A Miniprotein Binder for an Actinomycete Transcriptional Repressor

The starting design is a 71-residue, three-helix binder set against a transcriptional repressor from Actinomycetes.

Target: MTGRRDDVRRALSTTDGFRSAQDIYADLRAAGSRIGLTTVYRALQVLSDSGEVDVLRTDEGEAVYRACRTDEHHHHLVCRVCGRTVEIEGPAVEKWAEAIGAEHGFRDVTHTVEVFGTCSNH

Starting design: SRRRRLRRILEKILEILYAFAEEGERAADRAFEDYQRLVEEIGRRDRRIRRLRRRFDRIFEELIREADAAQ

Modelled complex:
């Protein structure tokens, strides 16, 4: 398993966009890997659980993955067609989340925001 | 017709899910190869086929998770 997980990790490191498990599998097969589909799904689950990959859920519920890039908190704008991703900063969202938490008596508030659209290439 | 293509893809998806549930991971992998060939042949870029692929992905992900938790 470890060698197959390294293959998946390596495939994620060679691209910048978020990709589905089926796309990652297709890429690995095109590169000559004999990896099975269930092995790709399981590897992605392990890598996600260990924090080695970023995972997002699209508005249709599909999980898409990218190699973990940063020690900073970021939000993403993602093309739902091709996976092109822009890292975005949202201080207004952060201030809003803090204000809402304080208004209702909460401390240590966190949030997640992802934005999906279709890029101009489509 | 496009309806027939969507039906063929759906039938392959169900074959994968059934193979996984009844026979296990290797059978699902083999069934997936037939599905992938069909997707490449019929229309990888068709919007409705892409939507079915995304829904399959979510279902299959959950099935793997449930199978692992039962062990």

The binder's second and third helices make most of the contacts. They cover a helical patch of the target that includes Gln22, Leu37, Thr38 and Tyr41, and the third also reaches the target's strands and loop around Glu60 and Glu62. All structures and binding outcomes here are computer predictions, with nothing measured.

Each variant mutates the current lead, initially the starting design, and is compared with it. Mutations carry forward only when a variant becomes the lead.

1. Problem: In the binder's third helix, Arg53 hydrogen-bonds to target Gln22, and Phe60 rests on target Leu37, Thr38 and Tyr41. Is Arg53Asn/Phe60Asn bad news for binding?

Solution: Yes, predicted binding suffers badly, and no reliable pose emerges. A small polar residue probably covers Phe60's largely hydrophobic patch poorly, though either mutation could be responsible.

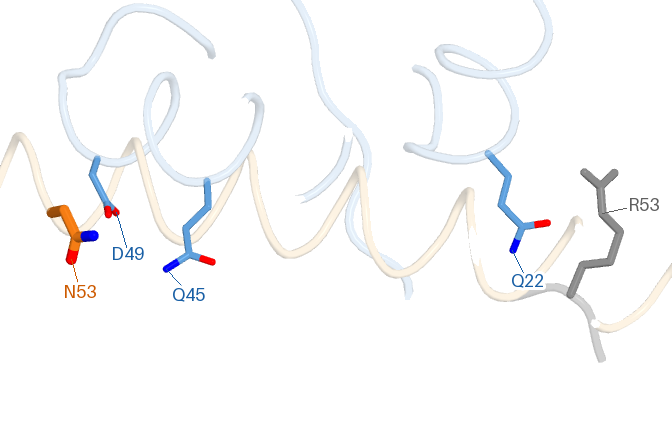
Arg53Asn, laid onto the earlier pose near target Gln22, Gln45 and Asp49, with the old side chain gray, the new one orange and target residues blue. The close-ups each come from a single predicted structure, whose polar contacts are dashed; a bond that most other predictions lack is treated as absent in the text.

2. Problem: Glu33, in the second helix, forms a salt bridge with target Arg29, while Phe60 covers target Leu37, Thr38 and Tyr41. Does Glu33Gly/Phe60Met enhance binding?

Solution: No, predicted binding is about the same. The bridge disappears and the pose shifts, but Met60 keeps all three contacts, suggesting that a flexible hydrophobic chain can serve here.

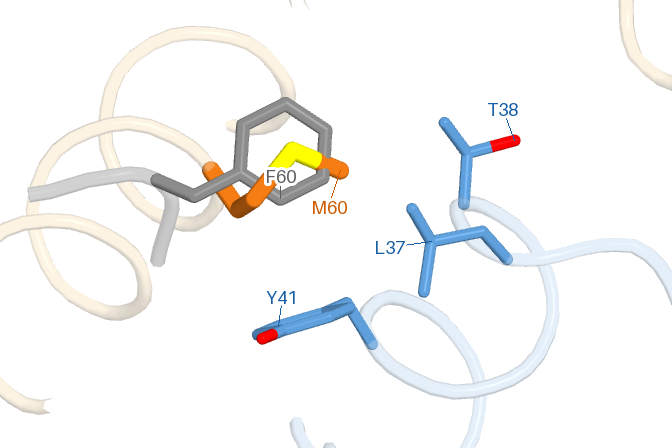
Phe60Met beside target Leu37, Thr38 and Tyr41.

3. Problem: Asp57, in the third helix, hydrogen-bonds to target Tyr41 and lies against target Glu62. Does Asp57Gly bind more tightly than the current lead?

Solution: Yes, it is predicted to bind more tightly and becomes the lead. Gly57 hydrogen-bonds to Tyr41 through its backbone, and removing the acid probably relieves repulsion from Glu62.

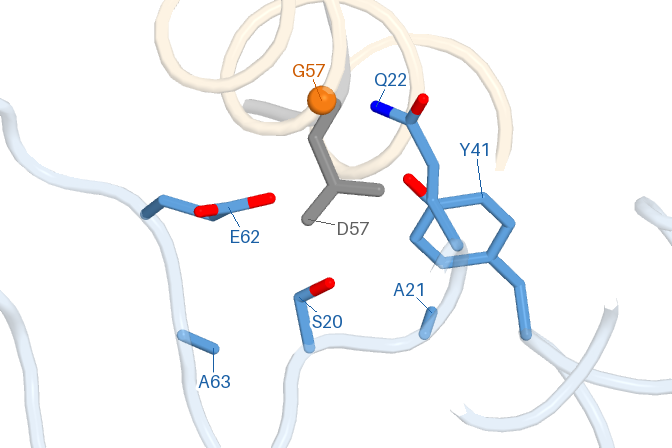
Asp57Gly with nearby target residues, including Tyr41 and Glu62.

4. Problem: Phe32, in the second helix, contacts target Gln22, Tyr25 and Leu37, the last shared with Phe60. Is Phe32Leu/Phe60Met a gain, a loss or neutral?

Solution: A large predicted loss. Leu32 reaches only target Leu37, and Met60 only target Tyr41. Methionine was tolerated earlier, which points toward Leu32 or the removal of both rings together.

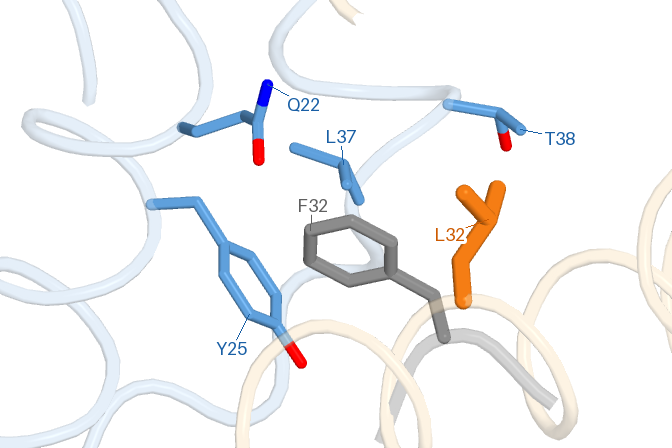
Phe32Leu beside target Gln22, Tyr25, Leu37 and Thr38.

5. Problem: Glu25, in the second helix, touches target Thr38 and pairs with target Arg42; Phe32 lies on target Gln22, Tyr25 and Leu37. After Glu25Ala/Phe32Tyr, how well does the design bind?

Solution: Far better, by prediction, making this the lead. Ala25 gives up the salt bridge but still touches Thr38. Tyr32 keeps the ring's contacts and adds a hydrogen bond to Gln22, which binder Arg53 also engages more fully. The hydroxyl plausibly helps, although neither mutation is tested alone.

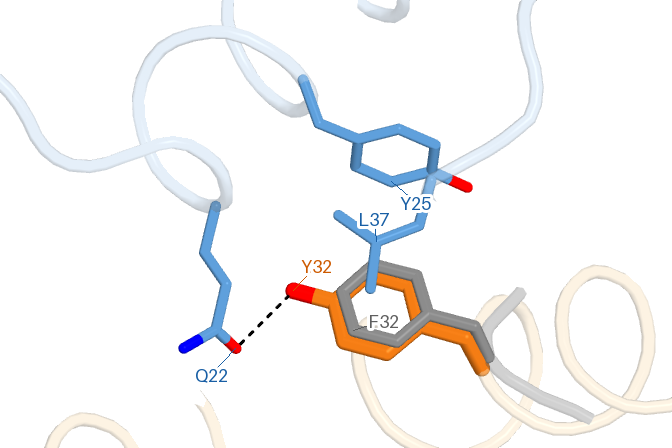
Phe32Tyr beside target Gln22, Tyr25 and Leu37.

6. Problem: Ala25 touches target Thr38, while Arg53 bonds to target Gln22 and forms a salt bridge with target Asp23. Is binding worse or better with Ala25Ile/Arg53Ala?

Solution: Much worse in the prediction, with no dependable pose. Alanine cannot supply arginine's side-chain bonds, and isoleucine may crowd Thr38.

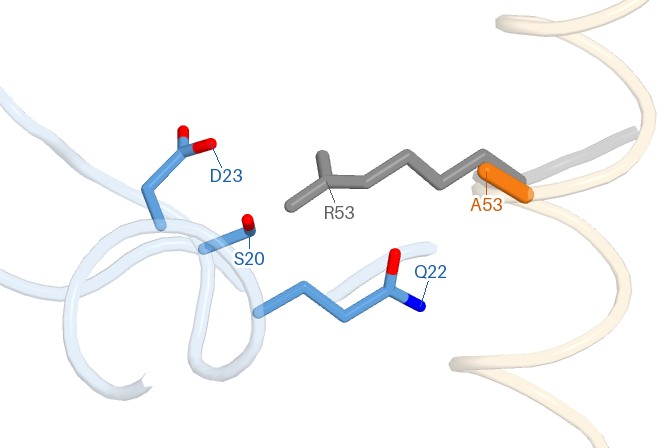
Arg53Ala near target Ser20, Gln22 and Asp23.

7. Problem: Neither Arg45, in a binder loop, nor Arg48, in the third helix, steadily contacts the target. Does Arg45His/Arg48Asp spell trouble for binding?

Solution: Yes, predicted binding falls sharply, and the binder cannot be placed with confidence. The contacts offer no explanation.

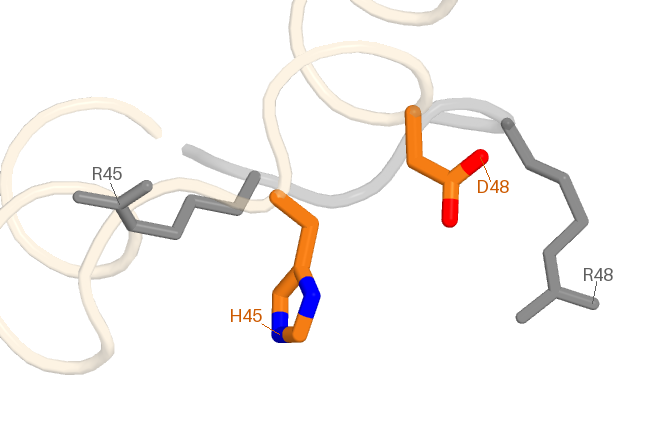
Arg45His/Arg48Asp laid onto the earlier pose, with no target residue close enough to draw.

8. Problem: Does Arg45His alone, at that loop position without a steady target contact, enhance binding?

Solution: No, it greatly reduces predicted binding, again leaving the pose uncertain. This mutation is enough by itself, perhaps through an effect on the loop's shape or the binder's charge.

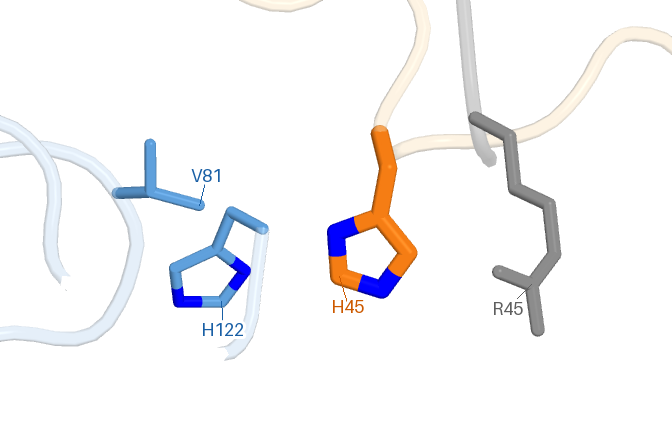
Arg45His with target Val81 and His122.

9. Problem: Glu33 pairs with target Arg29, and Arg53 engages target Gln22 and Asp23. Does Glu33Asp/Arg53Val bind more tightly than the current lead?

Solution: No, modelled binding is far weaker. Asp33 keeps its bridge and adds a hydrogen bond to target Tyr25, whereas Val53 retains only a backbone bond to Gln22. Losing the arginine is the likelier cause.

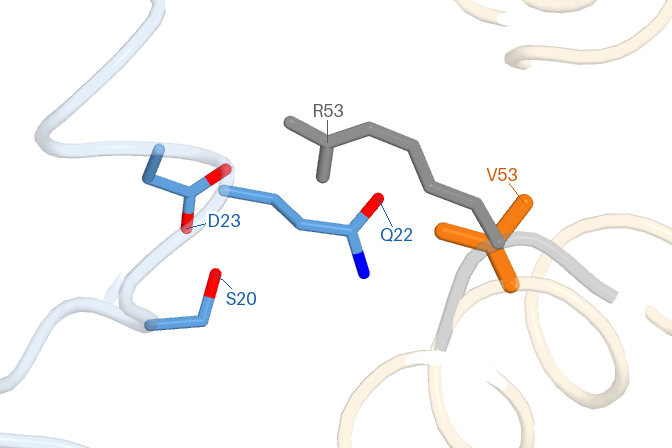
Arg53Val near target Ser20, Gln22 and Asp23.

10. Problem: Asp29, in the second helix, hydrogen-bonds to the backbone of target Leu37 and Thr38 and to Thr38's side chain. Ile64, in the third, contacts target Thr38, Tyr41 and Arg42. Is Asp29Glu/Ile64Val a gain, a loss or neutral?

Solution: A large computed loss. Glu29 keeps the bonds, but Val64 reaches only Thr38. Reduced packing may contribute, as may a longer acid nudging the binder out of position.

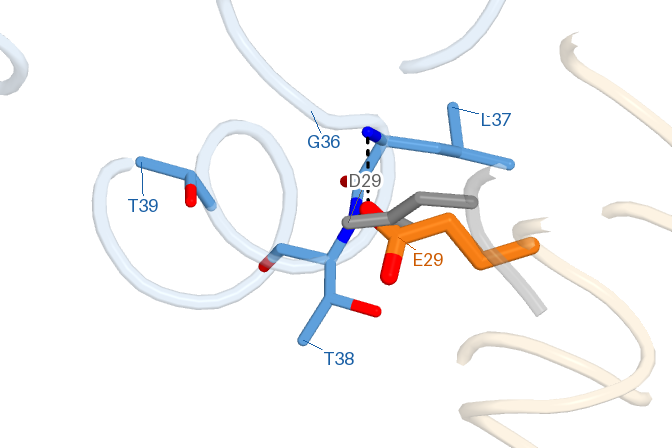
Asp29Glu beside target Gly36, Leu37, Thr38 and Thr39.

11. Problem: Ala25 touches target Thr38. Arg58, in the third helix, rests on target Gly61 and hydrogen-bonds to the backbone of target Glu60. How well does Ala25Thr/Arg58Asp bind?

Solution: Probably far less well, as the model finds no convincing pose. Aspartate may be repelled by this acidic stretch of the target, though threonine's branching could also matter.

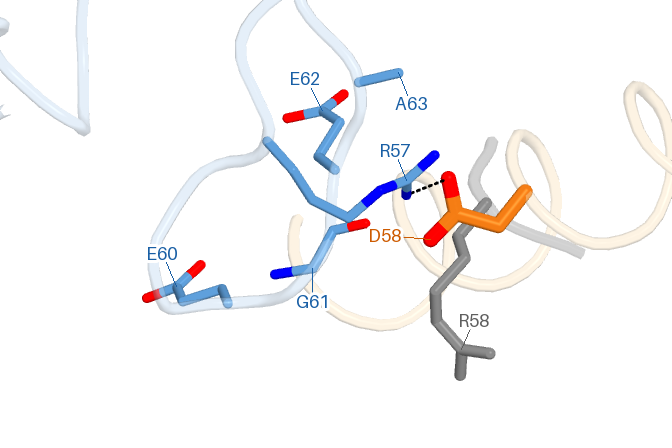
Arg58Asp near target Arg57, Glu60, Gly61 and Glu62.

12. Problem: Tyr32 bonds to target Gln22 and covers target Tyr25 and Leu37. Glu61, in the third helix, touches target Tyr41 and pairs with target Arg57. Is binding worse or better with Tyr32Val/Glu61Gln?

Solution: Predicted binding is much worse, with no trustworthy pose. Valine is probably too short to replace the ring, and glutamine also forfeits the salt bridge.

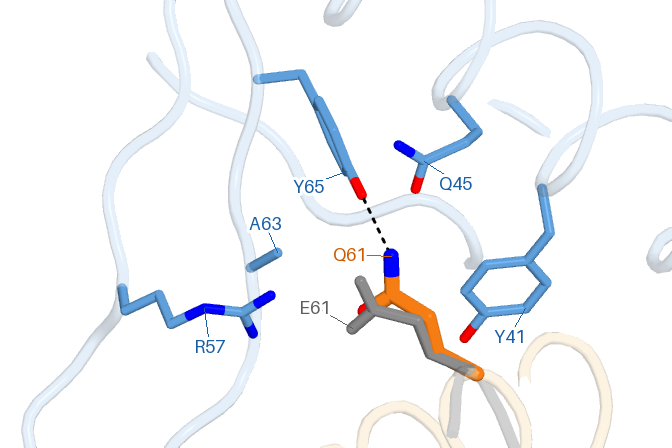
Glu61Gln near target Tyr41, Gln45, Arg57 and Tyr65.

13. Problem: Arg26, in the second helix, has no steady target contact. Arg54, in the third, pairs with target Glu60 and touches target Glu62. Is Arg26Asp/Arg54Ser bad news for binding?

Solution: No, good news: predicted binding rises, and this becomes the lead. Asp26 also lacks steady contact. Ser54 touches both glutamates and hydrogen-bonds to Glu62, while binder Arg51 and Arg55 now engage Glu60. Serine may give these neighbors room, but its effect is not isolated.

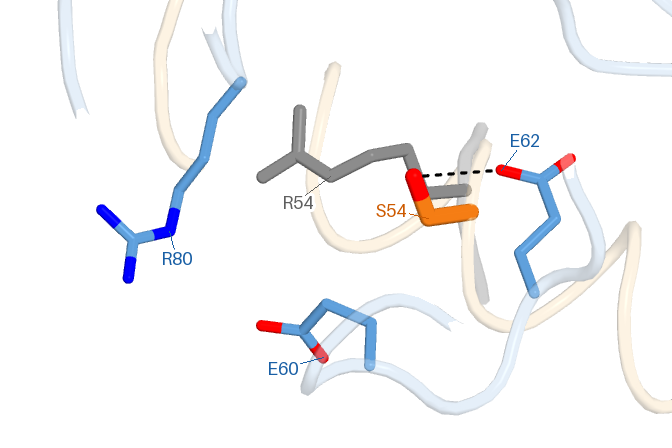
Arg54Ser near target Glu60, Glu62 and Arg80.

14. Problem: Tyr32 and Arg53 both bond to target Gln22; Tyr32 also covers target Tyr25 and Leu37, and Arg53 pairs with target Asp23. Does Tyr32Leu/Arg53Tyr enhance binding?

Solution: No, it sharply reduces predicted binding. Leu32 touches only Leu37, and Tyr53 stays against Gln22 but loses the salt bridge. Binder Phe56 also leaves Gln22 and Leu37, suggesting that the whole cluster loosens.

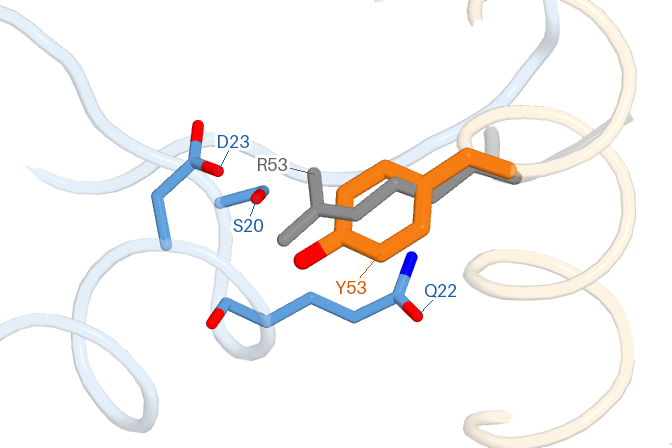
Arg53Tyr near target Ser20, Gln22 and Asp23.

15. Problem: Asp29 bonds to target Leu37 and Thr38, and Ser54 to target Glu62. Does Asp29Glu/Ser54Arg bind more tightly than the current lead?

Solution: No, binding is expected to be far weaker. Glu29 keeps the bonds, while Arg54 loses Glu62 and pairs with target Glu60 in place of binder Arg55. Earlier leads carried Arg54, and both Glu29 variants fare badly, so the longer acid is suspect, though unproven.

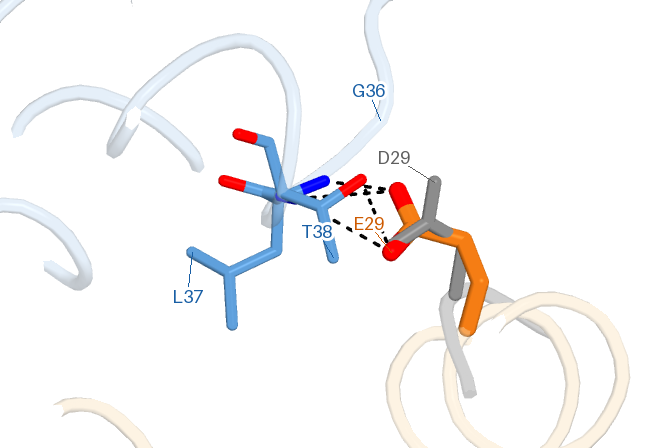
Asp29Glu beside target Gly36, Leu37 and Thr38.

16. Problem: Glu33 pairs with target Arg29, and Phe60 covers target Leu37, Thr38 and Tyr41. Is Glu33Tyr/Phe60Lys a gain, a loss or neutral?

Solution: A large predicted loss. Tyr33 touches Arg29 without a salt bridge, and Lys60 misses Thr38. The bridge seemed dispensable earlier, so placing a charge on the hydrophobic patch is the likelier problem.

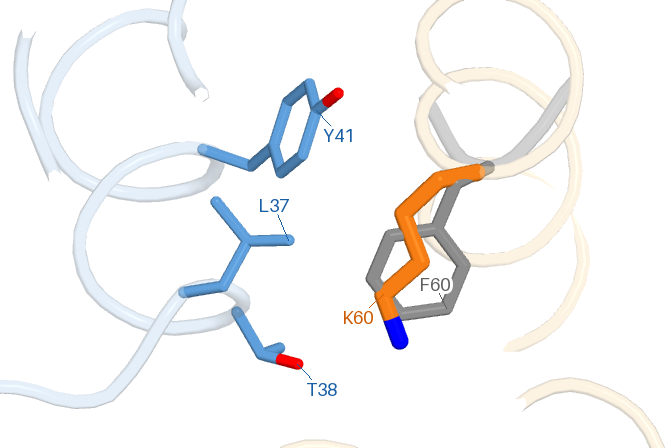
Phe60Lys beside target Leu37, Thr38 and Tyr41.

17. Problem: Phe20, in the first helix, touches target Thr38, while Glu61 contacts target Tyr41 and Arg57. After Phe20Leu/Glu61Pro, how well does the design bind?

Solution: Probably about as well as before, so the lead stays. Leu20 has no steady contact, and Pro61 keeps only Tyr41. The lost contacts appear secondary, although proline usually strains a helix.

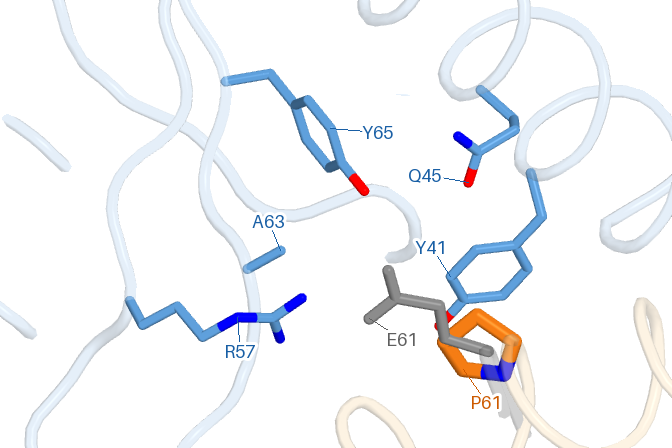
Glu61Pro near target Tyr41, Gln45, Arg57 and Tyr65.

18. Problem: Tyr35, in the second helix, only grazes target Gln22, while Ser54 sits against target Glu60 and Glu62. Is binding worse or better with Tyr35Ile/Ser54Phe?

Solution: Far worse by prediction, with no settled pose. A rigid nonpolar ring probably suits the two acids poorly, although Ile35 may contribute.

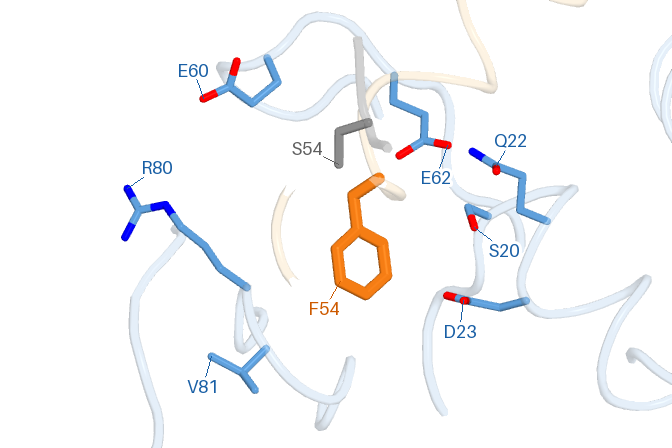
Ser54Phe laid onto the earlier pose, with target residues including Glu60 and Glu62.

19. Problem: Asp29 touches target Gly36 and hydrogen-bonds to target Leu37 and Thr38. Is Asp29Leu bad news for binding?

Solution: Yes, predicted binding suffers greatly, and no reliable pose remains. Leucine is similar in size but its side chain cannot hydrogen-bond, which suggests that these bonds anchor the binder.

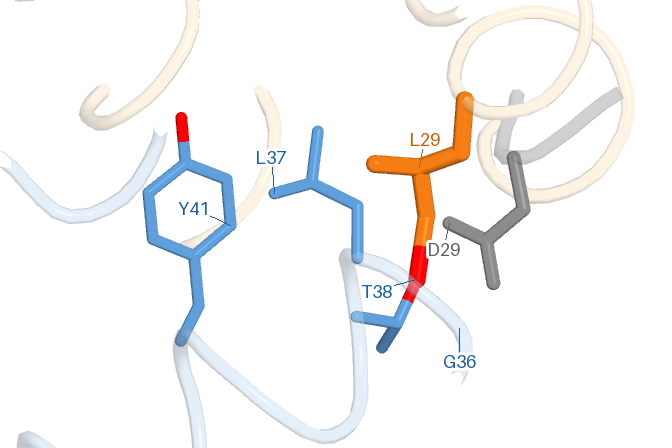
Asp29Leu near target Gly36, Leu37, Thr38 and Tyr41.

The best design is variant 13, carrying Glu25Ala/Arg26Asp/Phe32Tyr/Arg54Ser/Asp57Gly. It is predicted to bind far better than the start, with a confidently modelled interface.

Final design: SRRRRLRRILEKILEILYAFAEEGADAADRAYEDYQRLVEEIGRRDRRIRRLRSRFGRIFEELIREADAAQ

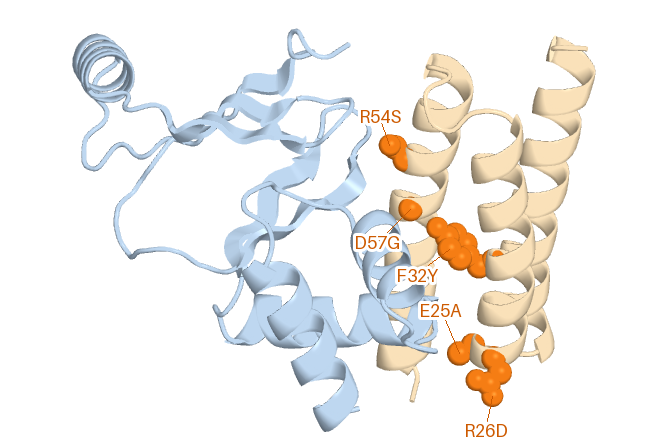
The final complex, with the target pale blue, the binder pale orange and the side chains that differ from the start as orange spheres.

Against this target, the predictions favor an aspartate at binder position 29, bonded to target Leu37 and Thr38. They favor an aromatic ring at 32, with tyrosine able to bond to target Gln22, and arginine at 53 for target Gln22 and Asp23. Hydrophobic side chains, Phe60 and Ile64, suit the patch around target Thr38 and Tyr41. Near target Glu60 and Glu62, they favor glycine at 57 and serine at 54, with arginines close by. Much of this evidence comes from paired mutations, so individual contributions remain uncertain.

The predictions argue against acids facing the target's acidic stretch, small aliphatic residues at 32, polar or charged residues at 60, branched residues at 25, and replacing Asp29 or Arg53. They also favor keeping Arg45, even though it makes no steady contact with the target.